Reshaping a nanobody against a SnoaL-like polyketide cyclase

The target is a SnoaL-like polyketide cyclase from Actinomycetes, or possibly one domain of it.

Target sequence: MSPEENKAIVANYLEQAWGKGDWAVAEEVVADDVVFHDQIREGDLPAGREGMREAMRRISTGLPDFTMDVHELIAEGDFVVIRWSSTGTHNGFFNGFPATGRSVTLESISIVRLKDGRIVEGWQEADQFGAARQLGMLPKGNMPKPMAWLVVKGIRLKDRLSRRGRTA

Starting nanobody: QVQLVESGGGLVQPGGSLRLSCAASGSISRFGRMGWYRQAPGEQRESVASMLIVTVPTYADSVKGRFTISRDNAKNTVALQMNSLKPEDTAVYYCHAQRFKMGGNLDYWGQGTQVTVSS

Modelled complex:
């Protein structure tokens, strides 16, 4: 299929599945044995298409007001690149944390590979530090220099204790 | 708060051309679909042209080959080039935008701009 046809397939998929919540479209467009290299949401997700459905269910639970803004959609060869952002209120359990009540925006770039009109492989990179800061899980800005040194000393001590524990 | 404002409407003779433009409060890249609808007196509002993201144009059969929708997120513009205008194209034209939201998309409308095609 041409890059333009692949781009159109992905655009329709984003509108119907991620926008309107019509998961029957995902079963038509996403291969059953799809491989997602999702480094930012790695966990105990099922393999294949079922893993994508479970990831979406977890988003719906944690951020029920989730929106998706698609900024760019670029195609070349069998690949489609999606630059997008998502916004939601953390109102349920998500990524191992109970609801914080805070609004969060996640900036992301995804790449998908298509074969015969179906998504067979995907990658996603996202600004997790930015999201964690918005949720209050990380400090904004740099910490004071003395505190930064205490953190580093703690890391060095933990590493030393781990090595000594192995030799007991 | 999303606001859409149309411009470029007016009176034109049959066979003439007009270019409509839509301005949004904030970046139009937030909208997964943008397009144009029209409503003639006593008629229901109908889709004229839409663009899914920046890739997939769709046109009503009555305007294919005569109208061209363009959307440029980097330039923050959505436009409708209307050529070979006919009296039946006379209507109020509305800018429409849709933001993708899980469980149901959000729709936004402009206030409309009048296009009149008459001798």
């Amino acid at each position: 299929m041409s890059p333009e046809e692949n781009k159109a397939i992905v655009a329709n998929y984003l509108e119907q599945a991620w926008g309107k919540g019509d998961w029957a479209v995902a079963e038509e467009v996403v291969a059953d044995d799809v491989v997602f290299h999702d480094q930012i949401r790695e966990g105990d997700l099922p393999a294949g298409r079922e893993g994508m459905r479970e990831a979406m269910r977890r988003i719906s639970t944690g951020l029920p007001d989730f929106t998706m803004d698609v900024h760019e959609l670029i195609a070349e060869g069998d690949f489609v690149v999606i630059r997008w952002s998502s916004t939601g209120t953390h109102n349920g359990f998500f990524n191992g944390f109970p609801a914080t009540g805070r609004s969060v925006t996640l900036e992301s770039i995804s790449i998908v590979r298509l074969k015969d009109g179906r998504i067979v492989e995907g990658w996603q990179e996202a600004d997790q530090f930015g999201a964690a800061r918005q949720l209050g899980m990380l400090p904004k800005g740099n910490m004071p220099k003395p505190m930064a040194w205490l953190v580093v000393k703690g890391i060095r001590l933990k590493d030393r204790l781990s090595r000594r524990g192995r030799t007991a | 708060q999303v606001q859409l404002v149309e411009s470029g409407g007016g009176l034109v003779q049959p066979g003439g051309s007009l270019r409509l433009s839509c301005a949004a409060s904030g970046s139009i890249s937030r909208f997964g679909r943008m397009g144009w609808y029209r409503q003639a007196p006593g008629e229901q509002r109908e889709s004229v042209a839409s663009m899914l993201i920046v890739t997939v144009p769709t046109y009503a059969d009555s305007v294919k080959g005569r109208f061209t929708i363009s959307r440029d997120n980097a330039k923050n513009t959505v436009a409708l080039q209307m050529n070979s205008l006919k009296p039946e194209d006379t209507a109020v034209y509305y800018c429409h935008a849709q933001r993708f939201k899980m469980g149901g998309n959000l729709d936004y409308w402009g206030q409309g701009t009048q296009v009149t095609v008459s001798s």

The site on the target combines a helical surface from Lys7 to Trp23, another around Met56 and Ser60, and a loop and strand running from Leu63 to Leu73. Numbering is sequential along each chain and follows no antibody scheme. Every structure and binding outcome here is computed, not measured. Each mutant is compared with the parent, the best design up to that point.

Problem. In the binder's CDR1, Ser29 hydrogen-bonds to target His71, and Arg33 forms a salt bridge with target Glu15. What do S29T and R33N do together?

Solution. The pair is predicted to destabilize the complex severely, and the starting design remains the parent. No reliable binding pose emerges. Threonine keeps a hydroxyl whereas asparagine gives up the charge, so R33N is the likelier cause, though this mutant cannot separate them.

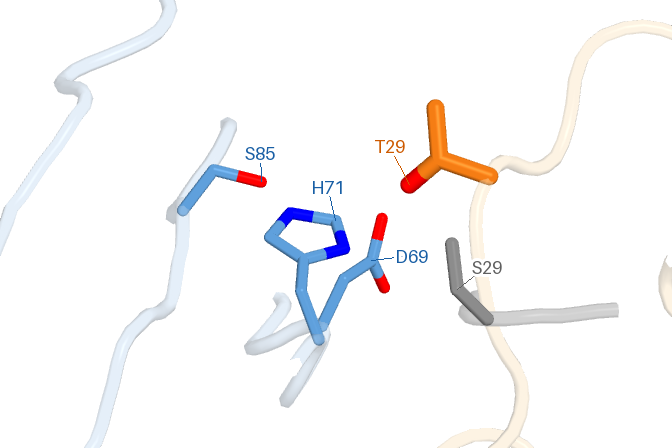
S29T laid onto the parent's pose, with the old side chain gray, the new one orange, and target Asp69, His71 and Ser85 blue. The close-ups each come from a single predicted structure, whose polar contacts are dashed; the description keeps to bonds found in a majority of the models.

Problem. Ile53 in CDR2 rests against target Ala11, Val70 and Leu73. Met102 in CDR3 touches target Ser60 and Phe66 and shares a backbone hydrogen bond with the latter. What follows from I53L with M102F?

Solution. This mutant is expected to be a stronger binder and becomes the parent. Phe102 keeps methionine's contacts and adds target Trp18 and Met56. Leu53 retains Ala11 and Val70 but not Leu73, and binder Ser29 loses its hydrogen bond. A better hydrophobic fit at either position could be responsible.

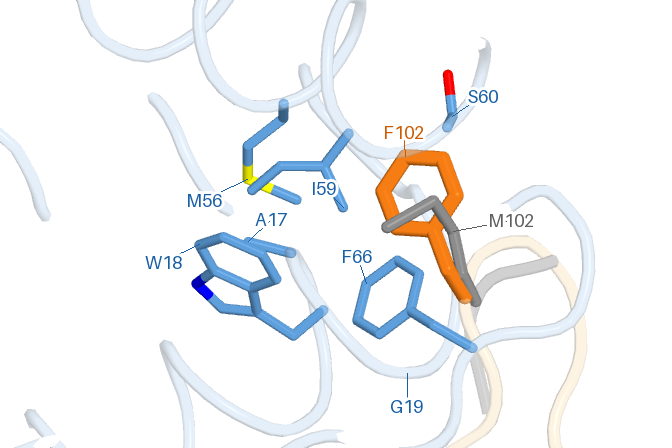
M102F among target Trp18, Met56, Ser60 and Phe66.

Problem. Binder Arg33 still pairs with target Glu15. How does R33S fare on its own?

Solution. It is expected to hurt badly and is discarded. Serine makes no lasting contact with the target. Being short and neutral, it cannot replace the salt bridge, which appears to be an anchor of the interface.

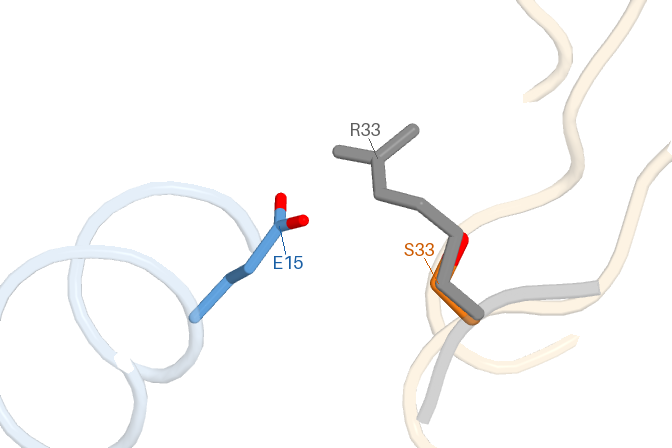
R33S beside target Glu15.

Problem. Binder Phe102 lies against target Trp18, Met56, Ser60 and Phe66. What happens when F102I replaces its ring with a branched chain?

Solution. The substitution is predicted to be neutral, and the parent keeps phenylalanine. Isoleucine holds Ser60, Phe66 and the backbone hydrogen bond but misses Trp18 and Met56, while binder Gly103 loses a backbone bond to target Gly19. The ring's extra reach thus seems dispensable, a reason not to credit the earlier gain to M102F alone.

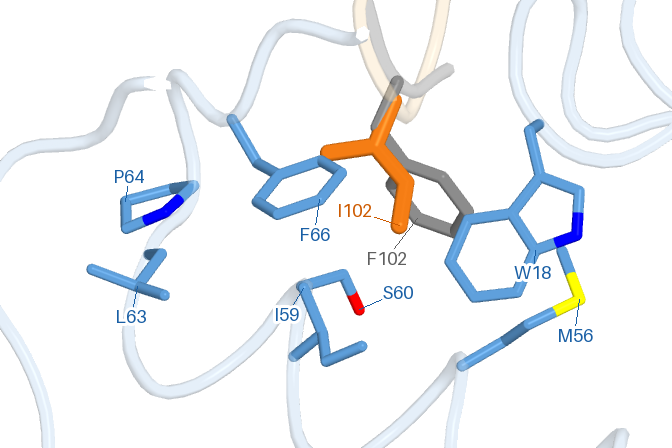
F102I with target Trp18, Met56, Ser60 and Phe66.

Problem. Gly104 in CDR3 makes a backbone hydrogen bond with target Gly19. What is the effect of G104L?

Solution. Leucine is predicted to be harmful, so glycine stays. The hydrogen bond survives, and the contacts do not explain the result. Perhaps the loop needs glycine's freedom to bend.

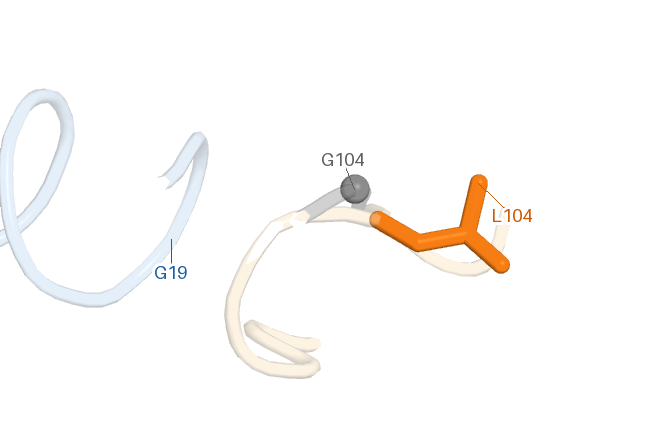
G104L next to target Gly19.

Problem. In CDR2, Leu53 touches target Ala11 and Val70, and Thr55 touches target Lys7. How does a mutant carrying L53S and T55E compare?

Solution. It is expected to be a much weaker binder and is dropped. It cannot be placed on the target with confidence. Glutamate might in principle pair with lysine, but removing leucine's hydrophobic bulk or bringing a charge to this patch could each upset the packing.

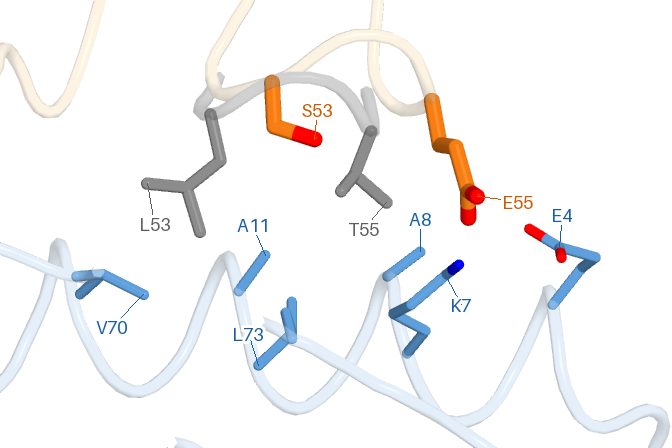
L53S and T55E laid onto the parent's pose, near target Lys7, Ala11, Val70 and Leu73.

Problem. Lys101 in CDR3 lies along target Asp65 and Thr67. Does K101F help or hurt?

Solution. It is expected to hurt greatly, and lysine is retained. Phenylalanine touches both residues and gains a backbone hydrogen bond to target Gly19, while binder Gly103 loses its own. That exchange hardly explains so large an effect. The loop may shift, or a positive charge near Asp65 may matter even without a salt bridge.

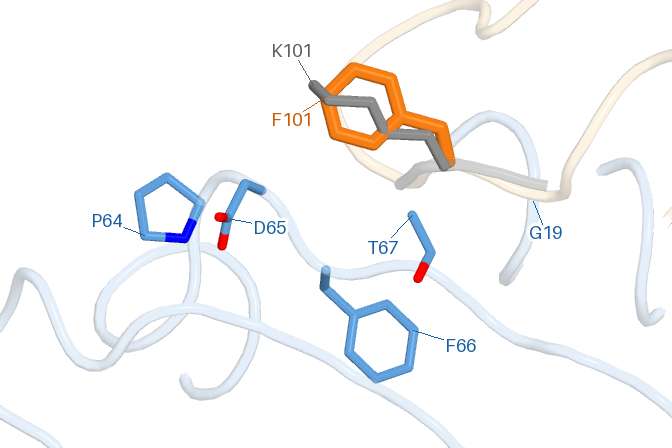
K101F with target Gly19, Asp65 and Thr67.

Problem. Binder Thr55 leans on target Lys7. What comes of T55V, which exchanges a hydroxyl for a methyl group?

Solution. The substitution is predicted to stabilize the complex and is carried forward. Valine keeps Lys7 and adds target Ala8. Since the shape barely changes, the gain probably comes from a nonpolar surface meeting alanine's methyl group and lysine's hydrocarbon stem.

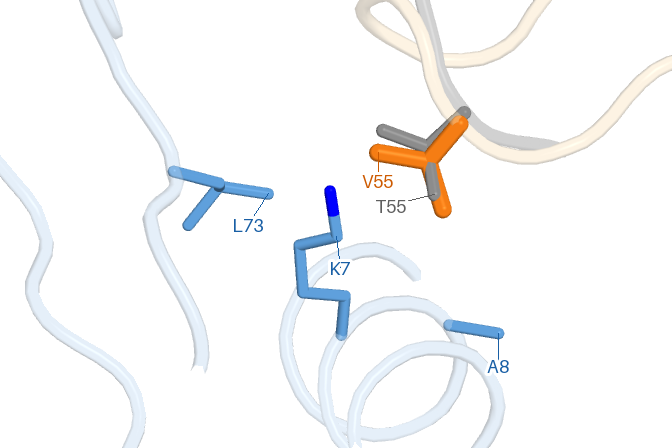
T55V near target Lys7, Ala8 and Leu73.

Problem. Phe100 in CDR3 sits against target Leu14, Glu15, Gly19 and Met68, with a backbone hydrogen bond to Met68. What does F100Y do?

Solution. Tyrosine is predicted to be highly deleterious and is not adopted. It loses Leu14 while keeping the other contacts. Its hydroxyl is probably costly to bury here and may hold the ring away from the leucine.

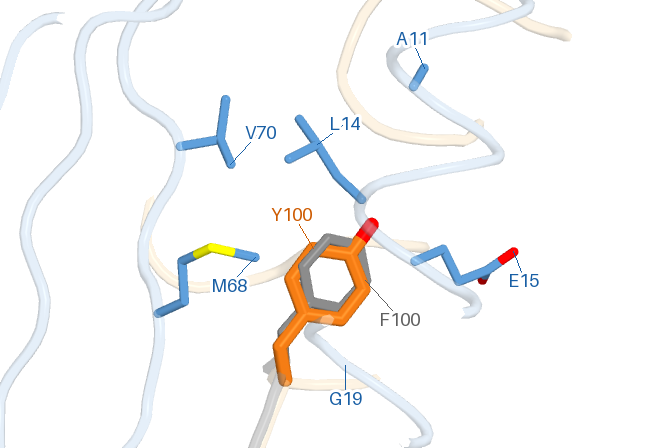
F100Y among target Leu14, Glu15, Gly19 and Met68.

Problem. In the current parent, Arg33 pairs with target Glu15, and Phe102 touches target Trp18, Trp23, Ser60 and Phe66. What is the result of R33G with F102L?

Solution. The combination is predicted to be very harmful, leaving the parent unchanged. No dependable pose is found. Because position 102 tolerates isoleucine while R33S alone is very damaging, the missing arginine is the likelier culprit.

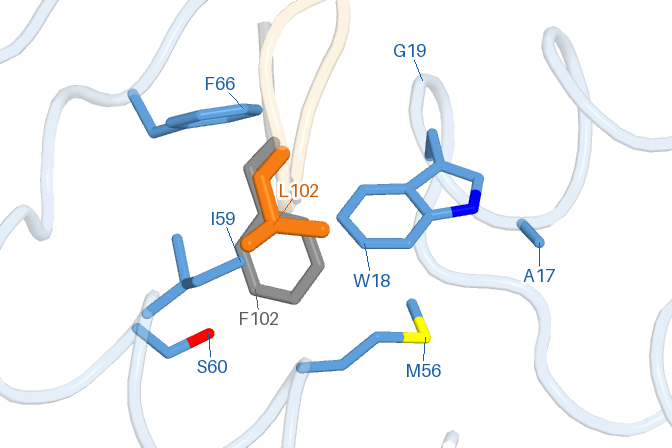
F102L with target Trp18, Met56, Ser60 and Phe66.

Problem. Binder Phe100 contacts target Leu14, Glu15, Gly19 and Met68. How does the smaller ring introduced by F100H fare?

Solution. It is predicted to destabilize the complex sharply, and phenylalanine stays. Histidine touches only Glu15 and Gly19, giving up Leu14, Met68 and the backbone hydrogen bond. Both lost partners are hydrophobic, suggesting that this ring is too small and polar for the pocket.

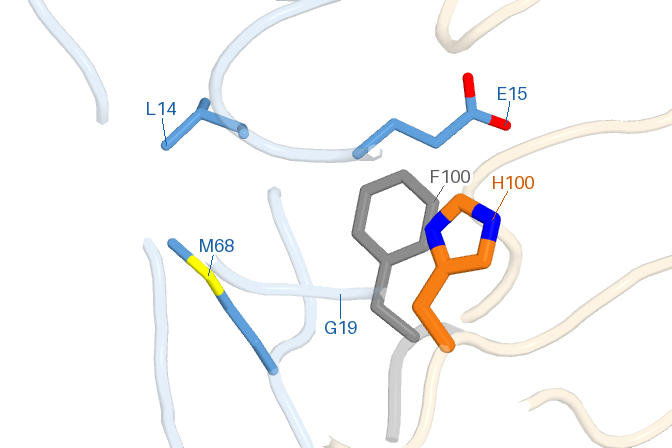
F100H beside target Leu14, Glu15, Gly19 and Met68.

Problem. Binder Ser29 now only grazes target Asp69, Val70 and His71. What does S29N change?

Solution. The substitution is predicted to be harmless but brings no gain, so serine remains. Asparagine brushes the same residues just as lightly. With so little contact, either small polar side chain apparently serves.

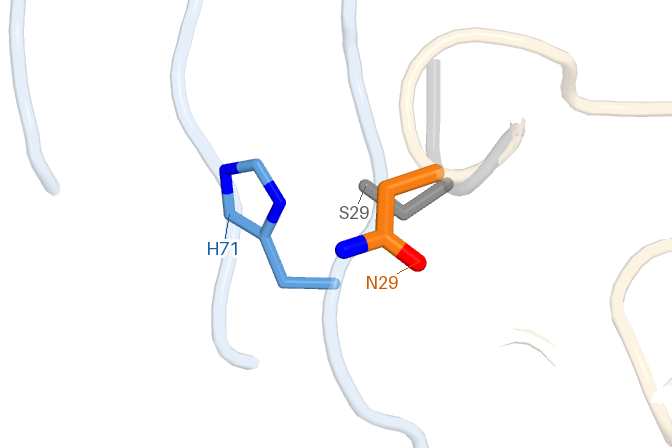
S29N next to target His71.

Problem. Val56 in CDR2 rests on target Ala8. How does the V56L mutant compare with the parent?

Solution. It is expected to be a weaker binder and is set aside. Although longer, leucine makes only glancing contact with Ala8. Valine branches closer to the backbone, which probably puts its methyl groups where this surface can meet them.

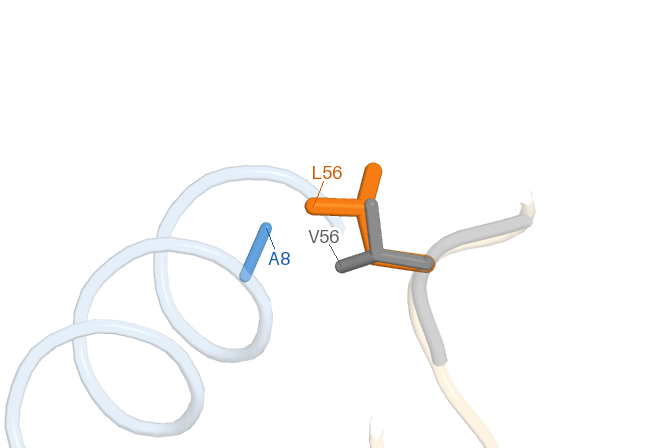
V56L beside target Ala8.

Problem. Binder Phe100 fits against target Leu14, Glu15, Gly19 and Met68. What happens with the double ring introduced by F100W?

Solution. Tryptophan is predicted to be beneficial, and this mutant becomes the parent. It keeps all those contacts and the backbone bond to Met68, and also reaches target Trp18. Elsewhere, binder Ser29 settles against target His71, binder Val55 reaches target Ala11, and binder Asn105 hydrogen-bonds to the backbone of Gly19. The broad, mostly nonpolar indole probably fills the pocket better and may help seat the neighboring loops.

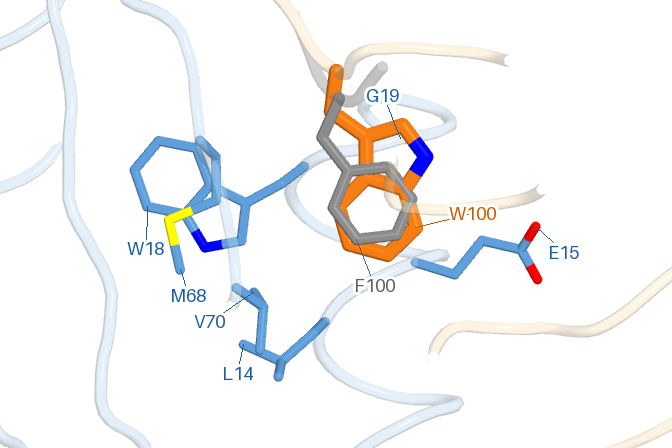
F100W among target Leu14, Glu15, Trp18, Gly19 and Met68.

Problem. Binder Trp100 spans target Leu14, Glu15, Trp18, Gly19 and Met68. What is the effect of W100N?

Solution. The mutant is expected to be a far weaker binder, so tryptophan is kept. Asparagine retains only the Gly19 contact and the backbone bond to Met68, and the contacts just gained by binder Ser29, Val55 and Asn105 disappear. Backbone pairing seems insufficient without hydrophobic bulk.

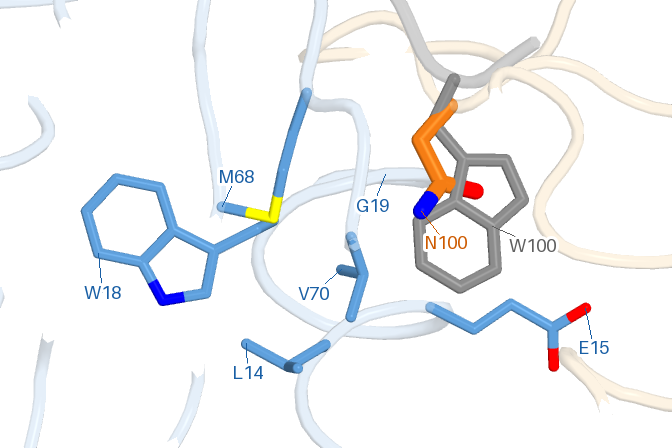
W100N with target Leu14, Glu15, Trp18, Gly19 and Met68.

Problem. Leu52 in CDR2 lies across target Ala11, Asn12 and Glu15. What follows from L52H?

Solution. Histidine is predicted to be severely deleterious and is rejected. The mutant has no trustworthy pose from which to read contacts. A flat, polar ring plausibly fits the helix around Ala11 poorly, despite the polar residues nearby.

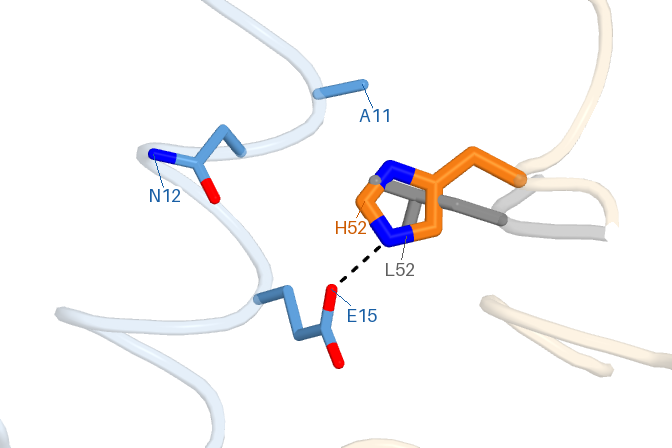
L52H near target Ala11, Asn12 and Glu15.

Problem. Binder Val55 touches target Lys7, Ala8 and Ala11. Arg99 in CDR3 lies on target Thr67 and forms a salt bridge with target Asp69. What do V55A and R99G do together?

Solution. They are expected to hurt a great deal, and the parent stands. Alanine reaches only Lys7, and glycine makes no sustained contact. Binder Ser29 also leaves target His71, and binder Leu53 loses the contact it has in this parent with target Leu73. Thinner packing and the missing salt bridge may both contribute, in unknown shares.

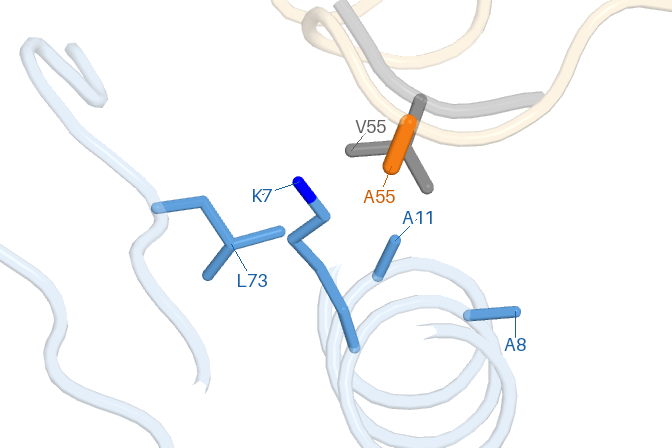
V55A beside target Lys7, Ala8, Ala11 and Leu73.

The best design overall carries I53L, T55V, F100W and M102F. It is expected to be a much stronger binder than the starting nanobody, and its interface is predicted with confidence.

Final sequence: QVQLVESGGGLVQPGGSLRLSCAASGSISRFGRMGWYRQAPGEQRESVASMLLVVVPTYADSVKGRFTISRDNAKNTVALQMNSLKPEDTAVYYCHAQRWKFGGNLDYWGQGTQVTVSS

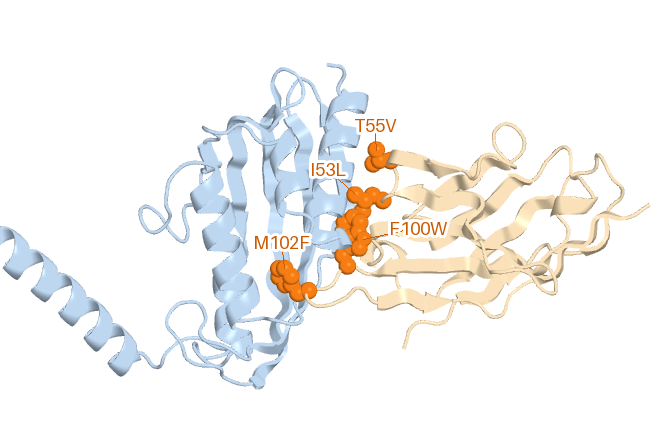
The final complex, with the target pale blue, the binder pale orange, and the side chains that differ from the start as orange spheres.

Against this target, the predictions favor a large, mostly nonpolar aromatic residue at binder position 100, facing target Leu14, Trp18 and Met68. Tryptophan is preferred to phenylalanine, while tyrosine, histidine and asparagine do poorly. Backbone hydrogen bonds tie CDR3 to target Phe66 and Met68, and binder position 102 accepts phenylalanine or isoleucine about equally. In CDR2, the predictions favor aliphatic side chains along the target helix, with leucine at 52 and 53 and valine at 55 and 56, although position 53 is never varied alone.

They also favor positive charges near the target's acidic residues. The clearest case is binder Arg33 opposite Glu15. Binder Lys101 beside Asp65 is worth keeping, as is Arg99 opposite Asp69 on less direct evidence. Binder position 29 can be serine or asparagine. The changes to avoid are removing those charges, putting polar groups into the hydrophobic contacts, and placing leucine at binder position 56 or 104.